# Variants of a minibinder against a Solitalea AraC effector-binding domain protein

The target was an AraC effector-binding domain-containing protein from Solitalea.

Target sequence: MSSQNGYVLTHFTDFYFVGKSIRTSNETAETDIGNFWAQFLQQNWIEQVEHKSGNRILGLYYDYEGDFTKPYSFAIGCRVDNIDVVPEGLIALKIPASNYAEFIARGKMPDCIIDTWVDIWNSDIDRSYTFDLEAYSPDSFVSEDAHVEIFISTK

Starting binder sequence: GESKEQLFEFLRKAARVLLPMIFYLNSQIEKITEAEVQALRRNFKSFRERIRKHVEAVGDPALKKEYDRVMDKYHRKIEALKERFLRVKAAMQ

Backbone model:
């Protein structure tokens, strides 16, 4: 499929993330990541998190052993202003300052997310494979007009 | 034209997105509407047909097998969601 979507280069200073994490690979990610999202939708472990920065639910890809073809970690959580208090059972991460390519997925689910990832794969960005993020609104999963930001770390 | 490798990655991403969508709608089964259930069914059918054309153009048997596996699995899950929705709606009448 051909992609026509562009991206915007941006820079984030460091920030904090609180959530839960799993280890996975593309060979098992369908089950691992899908079940992990189901657990989040049932348990909503960010409900108890203090000092949230905004209302976004973050899907975070990190600790790549190379690129996406090797094992990596996937976390579901939220951005926080500080990590002075982390609820039991959750982890905290400091995401280092980095450059990103921002892609925006708009439209009907699941197509808008999938088409955006195709754009990412076909793009000319120089991915660093450090931290990649998907930012969801609380109602994104049912929306006919979803709006999801995807930030791909770059060198 | 997508390569075989790109289509395998596309199928993997599609599966990763579809599963949480289905779980989410199941978790909200009493609150969702018939229009929302039918929209998911239409969107999936259209998506499946769009990808089918690309898979057939490549003509790789392993890719076809993976396409069939993914699309059949998620078709069954979406139809199960619809059947559950109808049972819940009938019980609420």
């Amino acid at each position: 499929m051909s992609s026509q979507n562009g991206y915007v280069l941006t820079h984030f200073t460091d920030f904090y993330f609180v959530g839960k994490s799993i280890r996975t690979s593309n060979e098992t990610a369908e089950t691992d990541i899908g079940n992990f999202w189901a657990q989040f939708l049932q348990q909503n472990w960010i409900e108890q998190v203090e000092h949230k920065s905004g209302n976004r639910i973050l899907g975070l890809y990190y600790d790549y052993e190379g690129d996406f073809t090797k094992p990596y970690s996937f976390a579901i959580g939220c951005r926080v202003d500080n990590i002075d208090v982390v609820p039991e059972g959750l982890i905290a991460l400091k995401i280092p300052a980095s450059n990103y390519a921002e892609f925006i997925a708009r439209g009907k689910m699941p197509d808008c997310i999938i088409d955006t990832w195709v754009d990412i794969w076909n793009s000319d960005i120089d991915r660093s494979y450090t931290f990649d993020l998907e930012a969801y609104s609380p109602d994104s999963f049912v929306s006919e007009d979803a709006h999801v930001e995807i930030f791909i770390s770059t060198k | 034209g997508e390569s075989k490798e790109q289509l395998f990655e596309f199928l993997r991403k599609a599966a990763r997105v579809l599963l949480p969508m289905i779980f989410y709608l199941n978790s909200q089964i009493e609150k969702i509407t018939e229009a929302e259930v039918q929209a998911l069914r239409r969107n999936f059918k259209s998506f499946r047909e769009r990808i089918r054309k690309h898979v057939e153009a490549v003509g790789d048997p392993a890719l076809k097998k993976e396409y069939d596996r993914v699309m059949d699995k998620y078709h069954r899950k979406i139809e199960a969601l619809k059947e559950r929705f109808l049972r819940v709606k009938a019980a609420m009448q």

All structures and binding effects here are model predictions, and experiments might show otherwise.

1. A14->Y, A15->R and A39->N together gave a far worse predicted binder. Binder A15 had rested against target E30, while A14 and A39 had only grazed target I114 and E144, respectively. The variant could not be placed reliably on the target. Larger side chains may have crowded the interface, but no one mutation could be blamed.

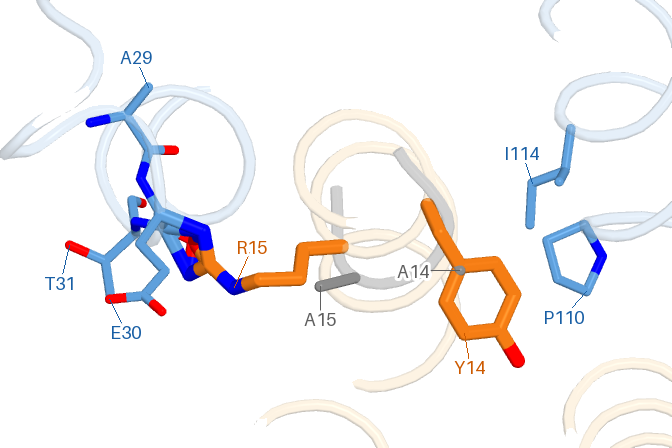
A15->R and A14->Y near target E30, P110 and I114, with old side chains in gray, new ones in orange and target residues in blue. Throughout, dashed lines are the polar contacts of just the one model drawn; the description keeps to bonds found in a majority of the models.

2. In terms of predicted binding, N43->L was a large step backward from the starting design. Binder N43, on helix 2, had lightly touched target K108, M109, D111 and E144, and the leucine variant had no dependable bound structure. These largely charged surroundings may suit a polar amide better than a hydrocarbon.

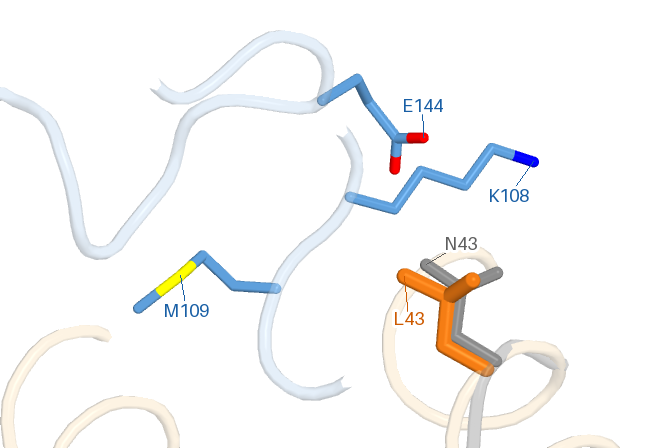
N43->L, overlaid on the earlier design's pose, near target K108, M109 and E144.

3. According to the model, V17->I likely had little effect on binding. Either side chain, on binder helix 1, lay against target P110, I113 and I114, and the variant added a contact between binder Q6 and target W121. The hydrophobic patch seemed to accept the extra carbon without rewarding it, and valine was kept.

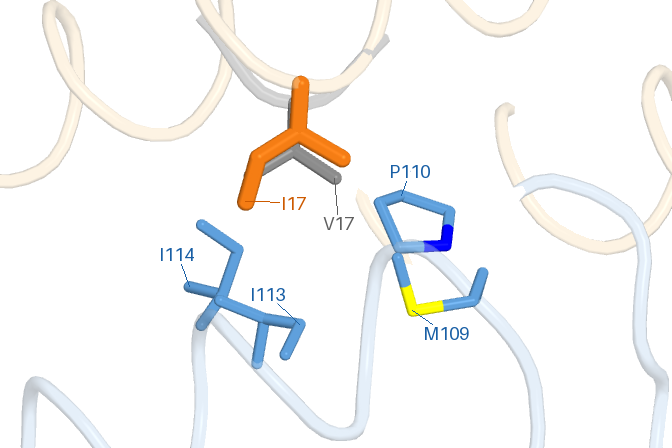
V17->I beside target M109, P110, I113 and I114.

4. The combination of E9->V, L25->R and N43->F was predicted to be strongly affinity-reducing. Binder E9 had hydrogen-bonded to target N26 and touched F68 and W121, while binder L25 had skimmed target V142. The new contacts could not be established. Another nonpolar residue at position 43 was a plausible cause, though the other mutations may have contributed.

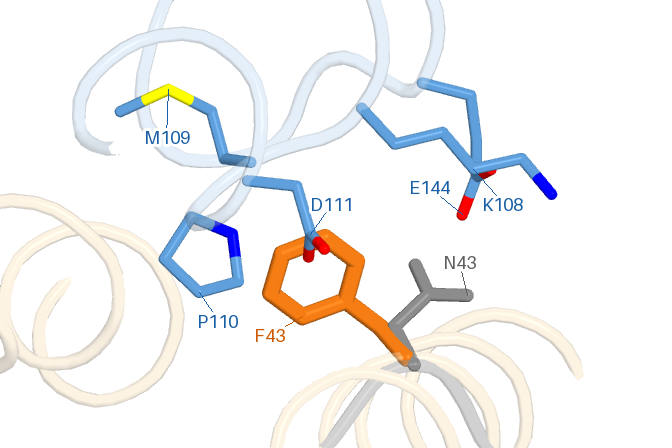
N43->F, overlaid on the earlier design's pose, near target K108, M109, D111 and E144.

5. The modelled grip of the N43->V variant loosened greatly, and its placement on the target was uncertain. Valine is close to asparagine in size, so bulk alone was an unlikely explanation. The result pointed instead to the loss of the hydrogen-bonding amide.

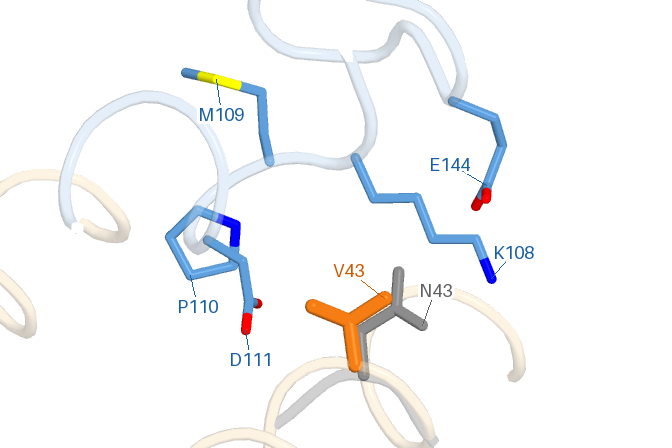
N43->V, overlaid on the earlier design's pose, near target K108, M109, P110 and D111.

6. With F23->P, binding was expected to decrease relative to the best design so far. Binder F23 had leaned on target A38, and the variant yielded no trustworthy complex. Proline lacks the backbone NH that a helix uses for hydrogen bonding, so it may have distorted helix 1.

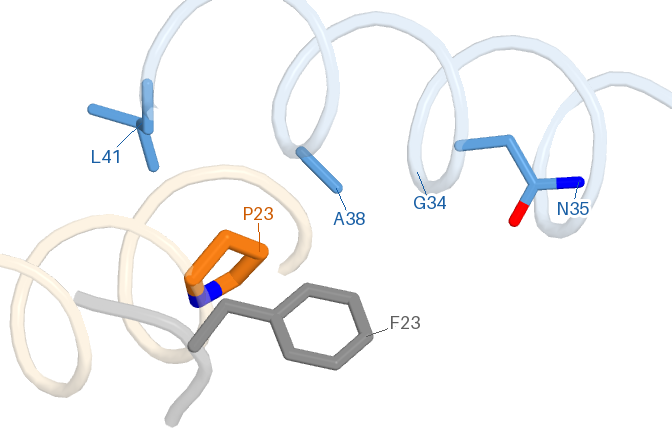
F23->P near target G34, N35, A38 and L41.

7. N43->Y made a far worse binder in the prediction, with no well-defined position on the target. Tyrosine can form hydrogen bonds, but its hydroxyl sits at the end of a large ring. Taken with the leucine and valine variants, this suggested that the site beside target K108 and M109 needed a side chain both compact and polar.

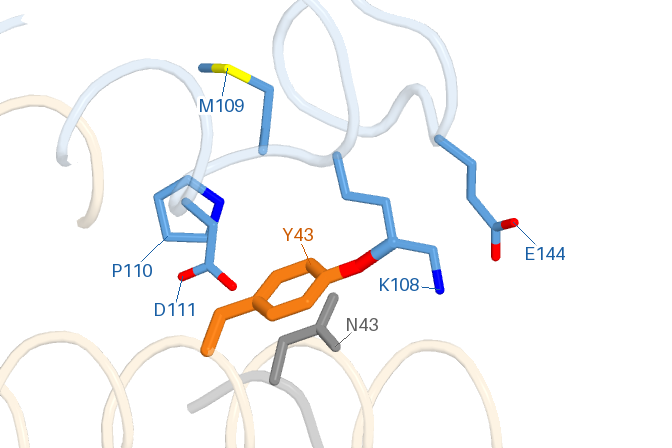
N43->Y near target K108, M109, D111 and E144.

8. For computed binding, A14->K with R50->F was a major setback. Binder R50, on helix 2, had formed salt bridges with target D111 and D115, and binder A14 had sat at the edge of target I114. The variant's geometry was unresolved. Removing the charge pairing and bringing a lysine near a hydrophobic residue could each have been costly.

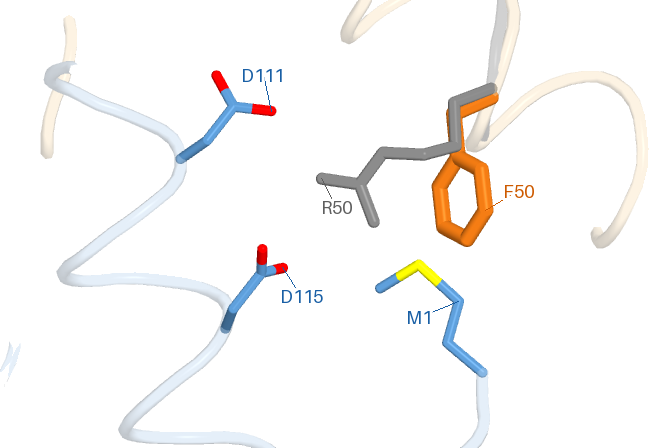
R50->F, overlaid on the earlier design's pose, near target M1, D111 and D115.

9. The model indicated that H54->L likely left binding about the same. Binder H54, on helix 2, had touched target M1, whereas leucine found no consistent partner. Elsewhere, binder F23 gained a contact with target L41. The contact at the target's N-terminus probably mattered little, and the starting design remained the best design so far.

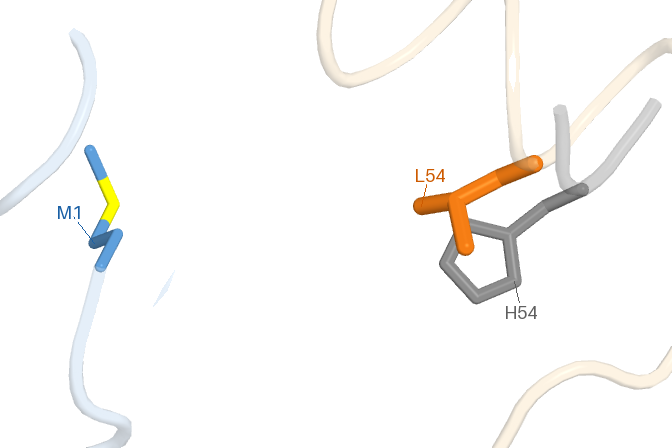
H54->L near target M1.

10. Q6->L with L18->K was classed by the prediction as strongly affinity-reducing. On binder helix 1, Q6 had hydrogen-bonded to target N122 and L18 had covered target P110. No reliable arrangement emerged for the variant. Leucine cannot make that hydrogen bond, and lysine is a poor match for a nonpolar ring, so either mutation might have been responsible.

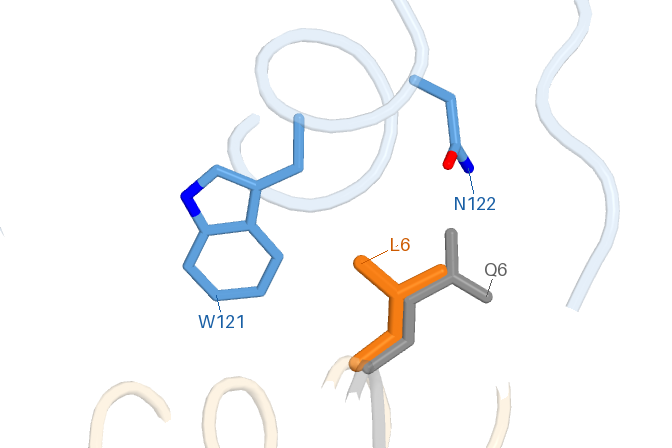
Q6->L, overlaid on the earlier design's pose, near target W121 and N122.

11. The predicted grip of the E9->Q variant tightened, making it the best design so far. The glutamate had hydrogen-bonded to target N26 and pressed against F68 and W121, whereas glutamine only brushed all three. On helix 2, however, binder A39 now met target E144, and binder N43 contacted target K108 and hydrogen-bonded to the M109 backbone. The local contacts did not explain the gain, though removing the charge may have let the binder seat differently.

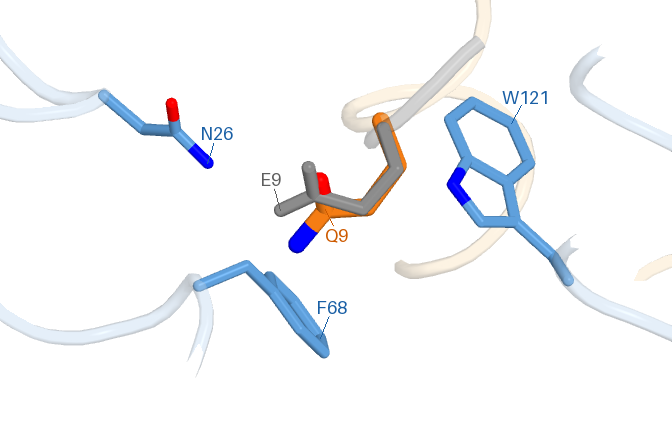
E9->Q beside target N26, F68 and W121.

12. Once R16->L and Y24->W were added, binding was expected to increase greatly, and both were carried forward. Binder R16 had hydrogen-bonded to target N26 and Y72 and touched A29 and E30; leucine instead nestled against A29 and I33. At binder position 24, tryptophan gave up a hydrogen bond to the target P138 backbone, kept F141 and added L41 and V142. Binder R12 and P20 also gained contacts with target N26 and F141, respectively. Better hydrophobic packing along helix 1 was a likely cause, but the two effects were not separated.

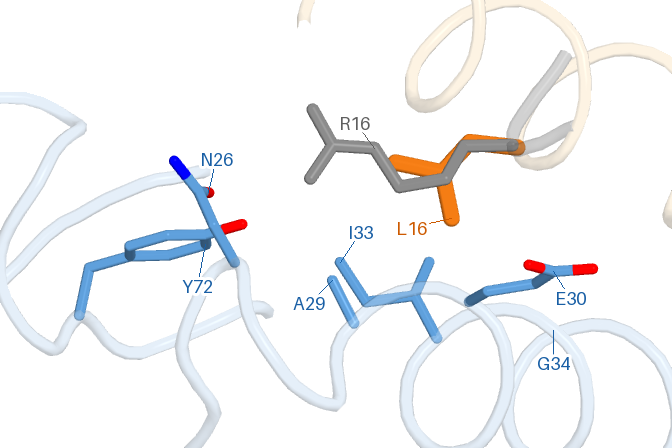
R16->L near target N26, A29, E30, I33 and Y72.

13. L19->S with R69->K produced a worse predicted binder, and neither was kept. Binder L19 had lain over target G34, which serine scarcely reached. Binder R69, on helix 3, had formed a salt bridge with target E30, while lysine made no lasting contact despite its like charge. Either shorter side chain may have lacked the necessary reach.

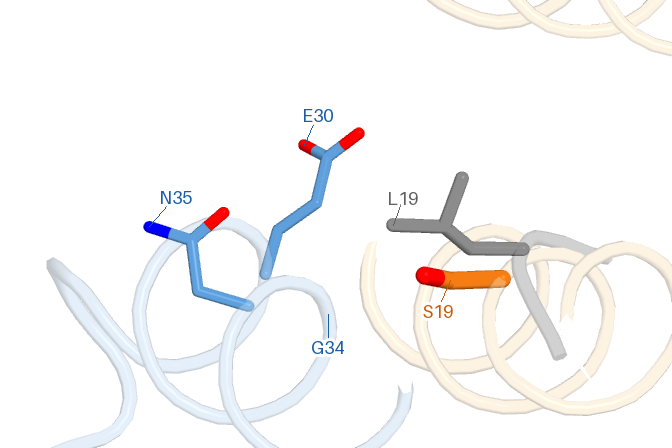
L19->S near target E30, G34 and N35.

14. In terms of modelled binding, F10->I was a large improvement over the best design so far and was retained. Binder F10 had contacted target I114 and V118. Isoleucine kept only V118, and binder V17 also lost its contact with target I114. These losses did not account for the gain, although a smaller side chain may have fitted more easily against the target helix.

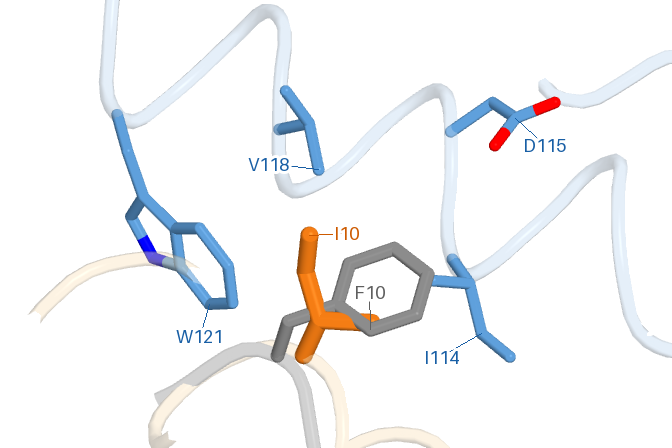
F10->I near target I114, D115, V118 and W121.

15. By the model's account, F23->A, W24->Y and A39->L together likely enhanced binding, and all three were carried forward. Binder position 23 shifted from target G34 and A38 to A38 and L41. The restored Y24 kept target L41 and F141 but lost V142, while binder L39 spanned target V142, S143 and E144, where alanine had only grazed E144. Binder M21 gained target V142 and binder S27 gained target L41, although hydrogen bonds from binder R12 to the target N26 backbone and from binder N43 to target E144 disappeared. Fuller coverage of the V142 loop may have outweighed those losses, but no mutation was tested alone.

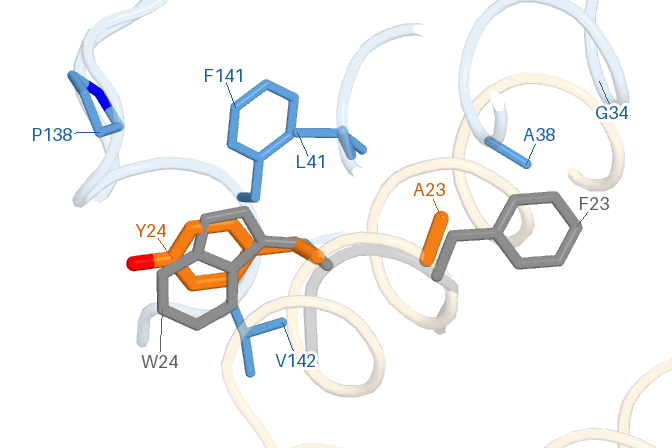
W24->Y and F23->A near target A38, L41, F141 and V142.

16. R12->K with P20->A was predicted to be roughly affinity-neutral, and neither was adopted. Binder K12 only skimmed target N26, on which arginine had rested, while alanine preserved the contacts of binder P20 with target W37 and F141. Binder L16 moved from target A29 to E30. A small nonpolar residue seemed sufficient beside the two aromatic rings.

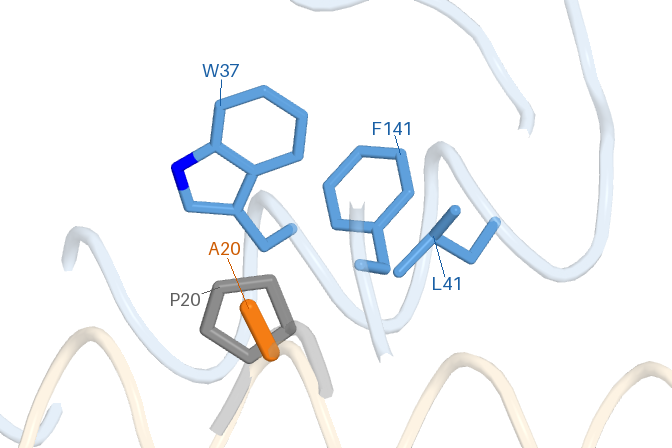
P20->A near target W37, L41 and F141.

The best design overall came from trial 15 and was predicted to bind far better than the start. It carried E9->Q, F10->I, R16->L, F23->A and A39->L, and its interface was modelled with confidence.

Final binder sequence: GESKEQLFQILRKAALVLLPMIAYLNSQIEKITEAEVQLLRRNFKSFRERIRKHVEAVGDPALKKEYDRVMDKYHRKIEALKERFLRVKAAMQ

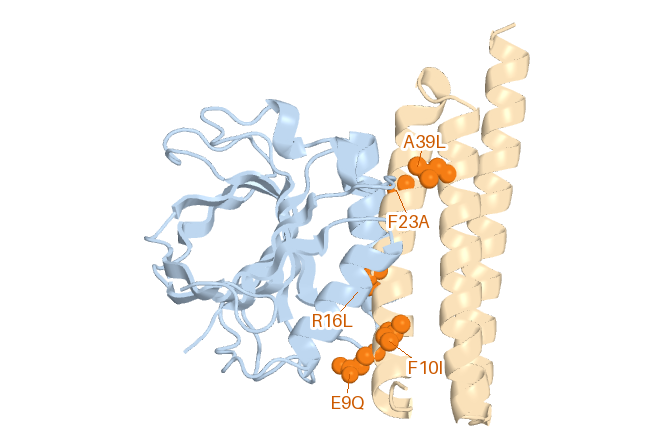
The whole final complex, with the target in pale blue, the binder in pale orange and side chains that differ from the start as orange spheres.

For this target, the predictions favored a largely nonpolar face on binder helix 1. In the final complex, binder I10 met target I114 and V118, binder L16 met target A29 and I33, and binder V17, L18 and M21 surrounded target P110. Further along, the favored pattern was leucine at binder position 19 over target G34, small residues at 20 and 23, and an aromatic residue at 24 against target L41 and F141. Leucine at 39 extended this packing to the target's V142 loop, although the choices at 16, 19, 20, 24 and 39, and alanine at 23, were tested only in combinations.

Among the polar positions, the predictions favored glutamine over glutamate at binder position 9 and asparagine at 43, hydrogen-bonded to the target M109 backbone. The best design also kept binder Q6 paired with target N122, binder R50 with target D111 and D115, and binder R69, K73 and Y74 with target E30. The clearest things to avoid were nonpolar or aromatic replacements for N43 and proline at 23. Large residues at 14, lysine at 18 and loss of the R50 or R69 salt bridges were also suspect, though each occurred only alongside other mutations.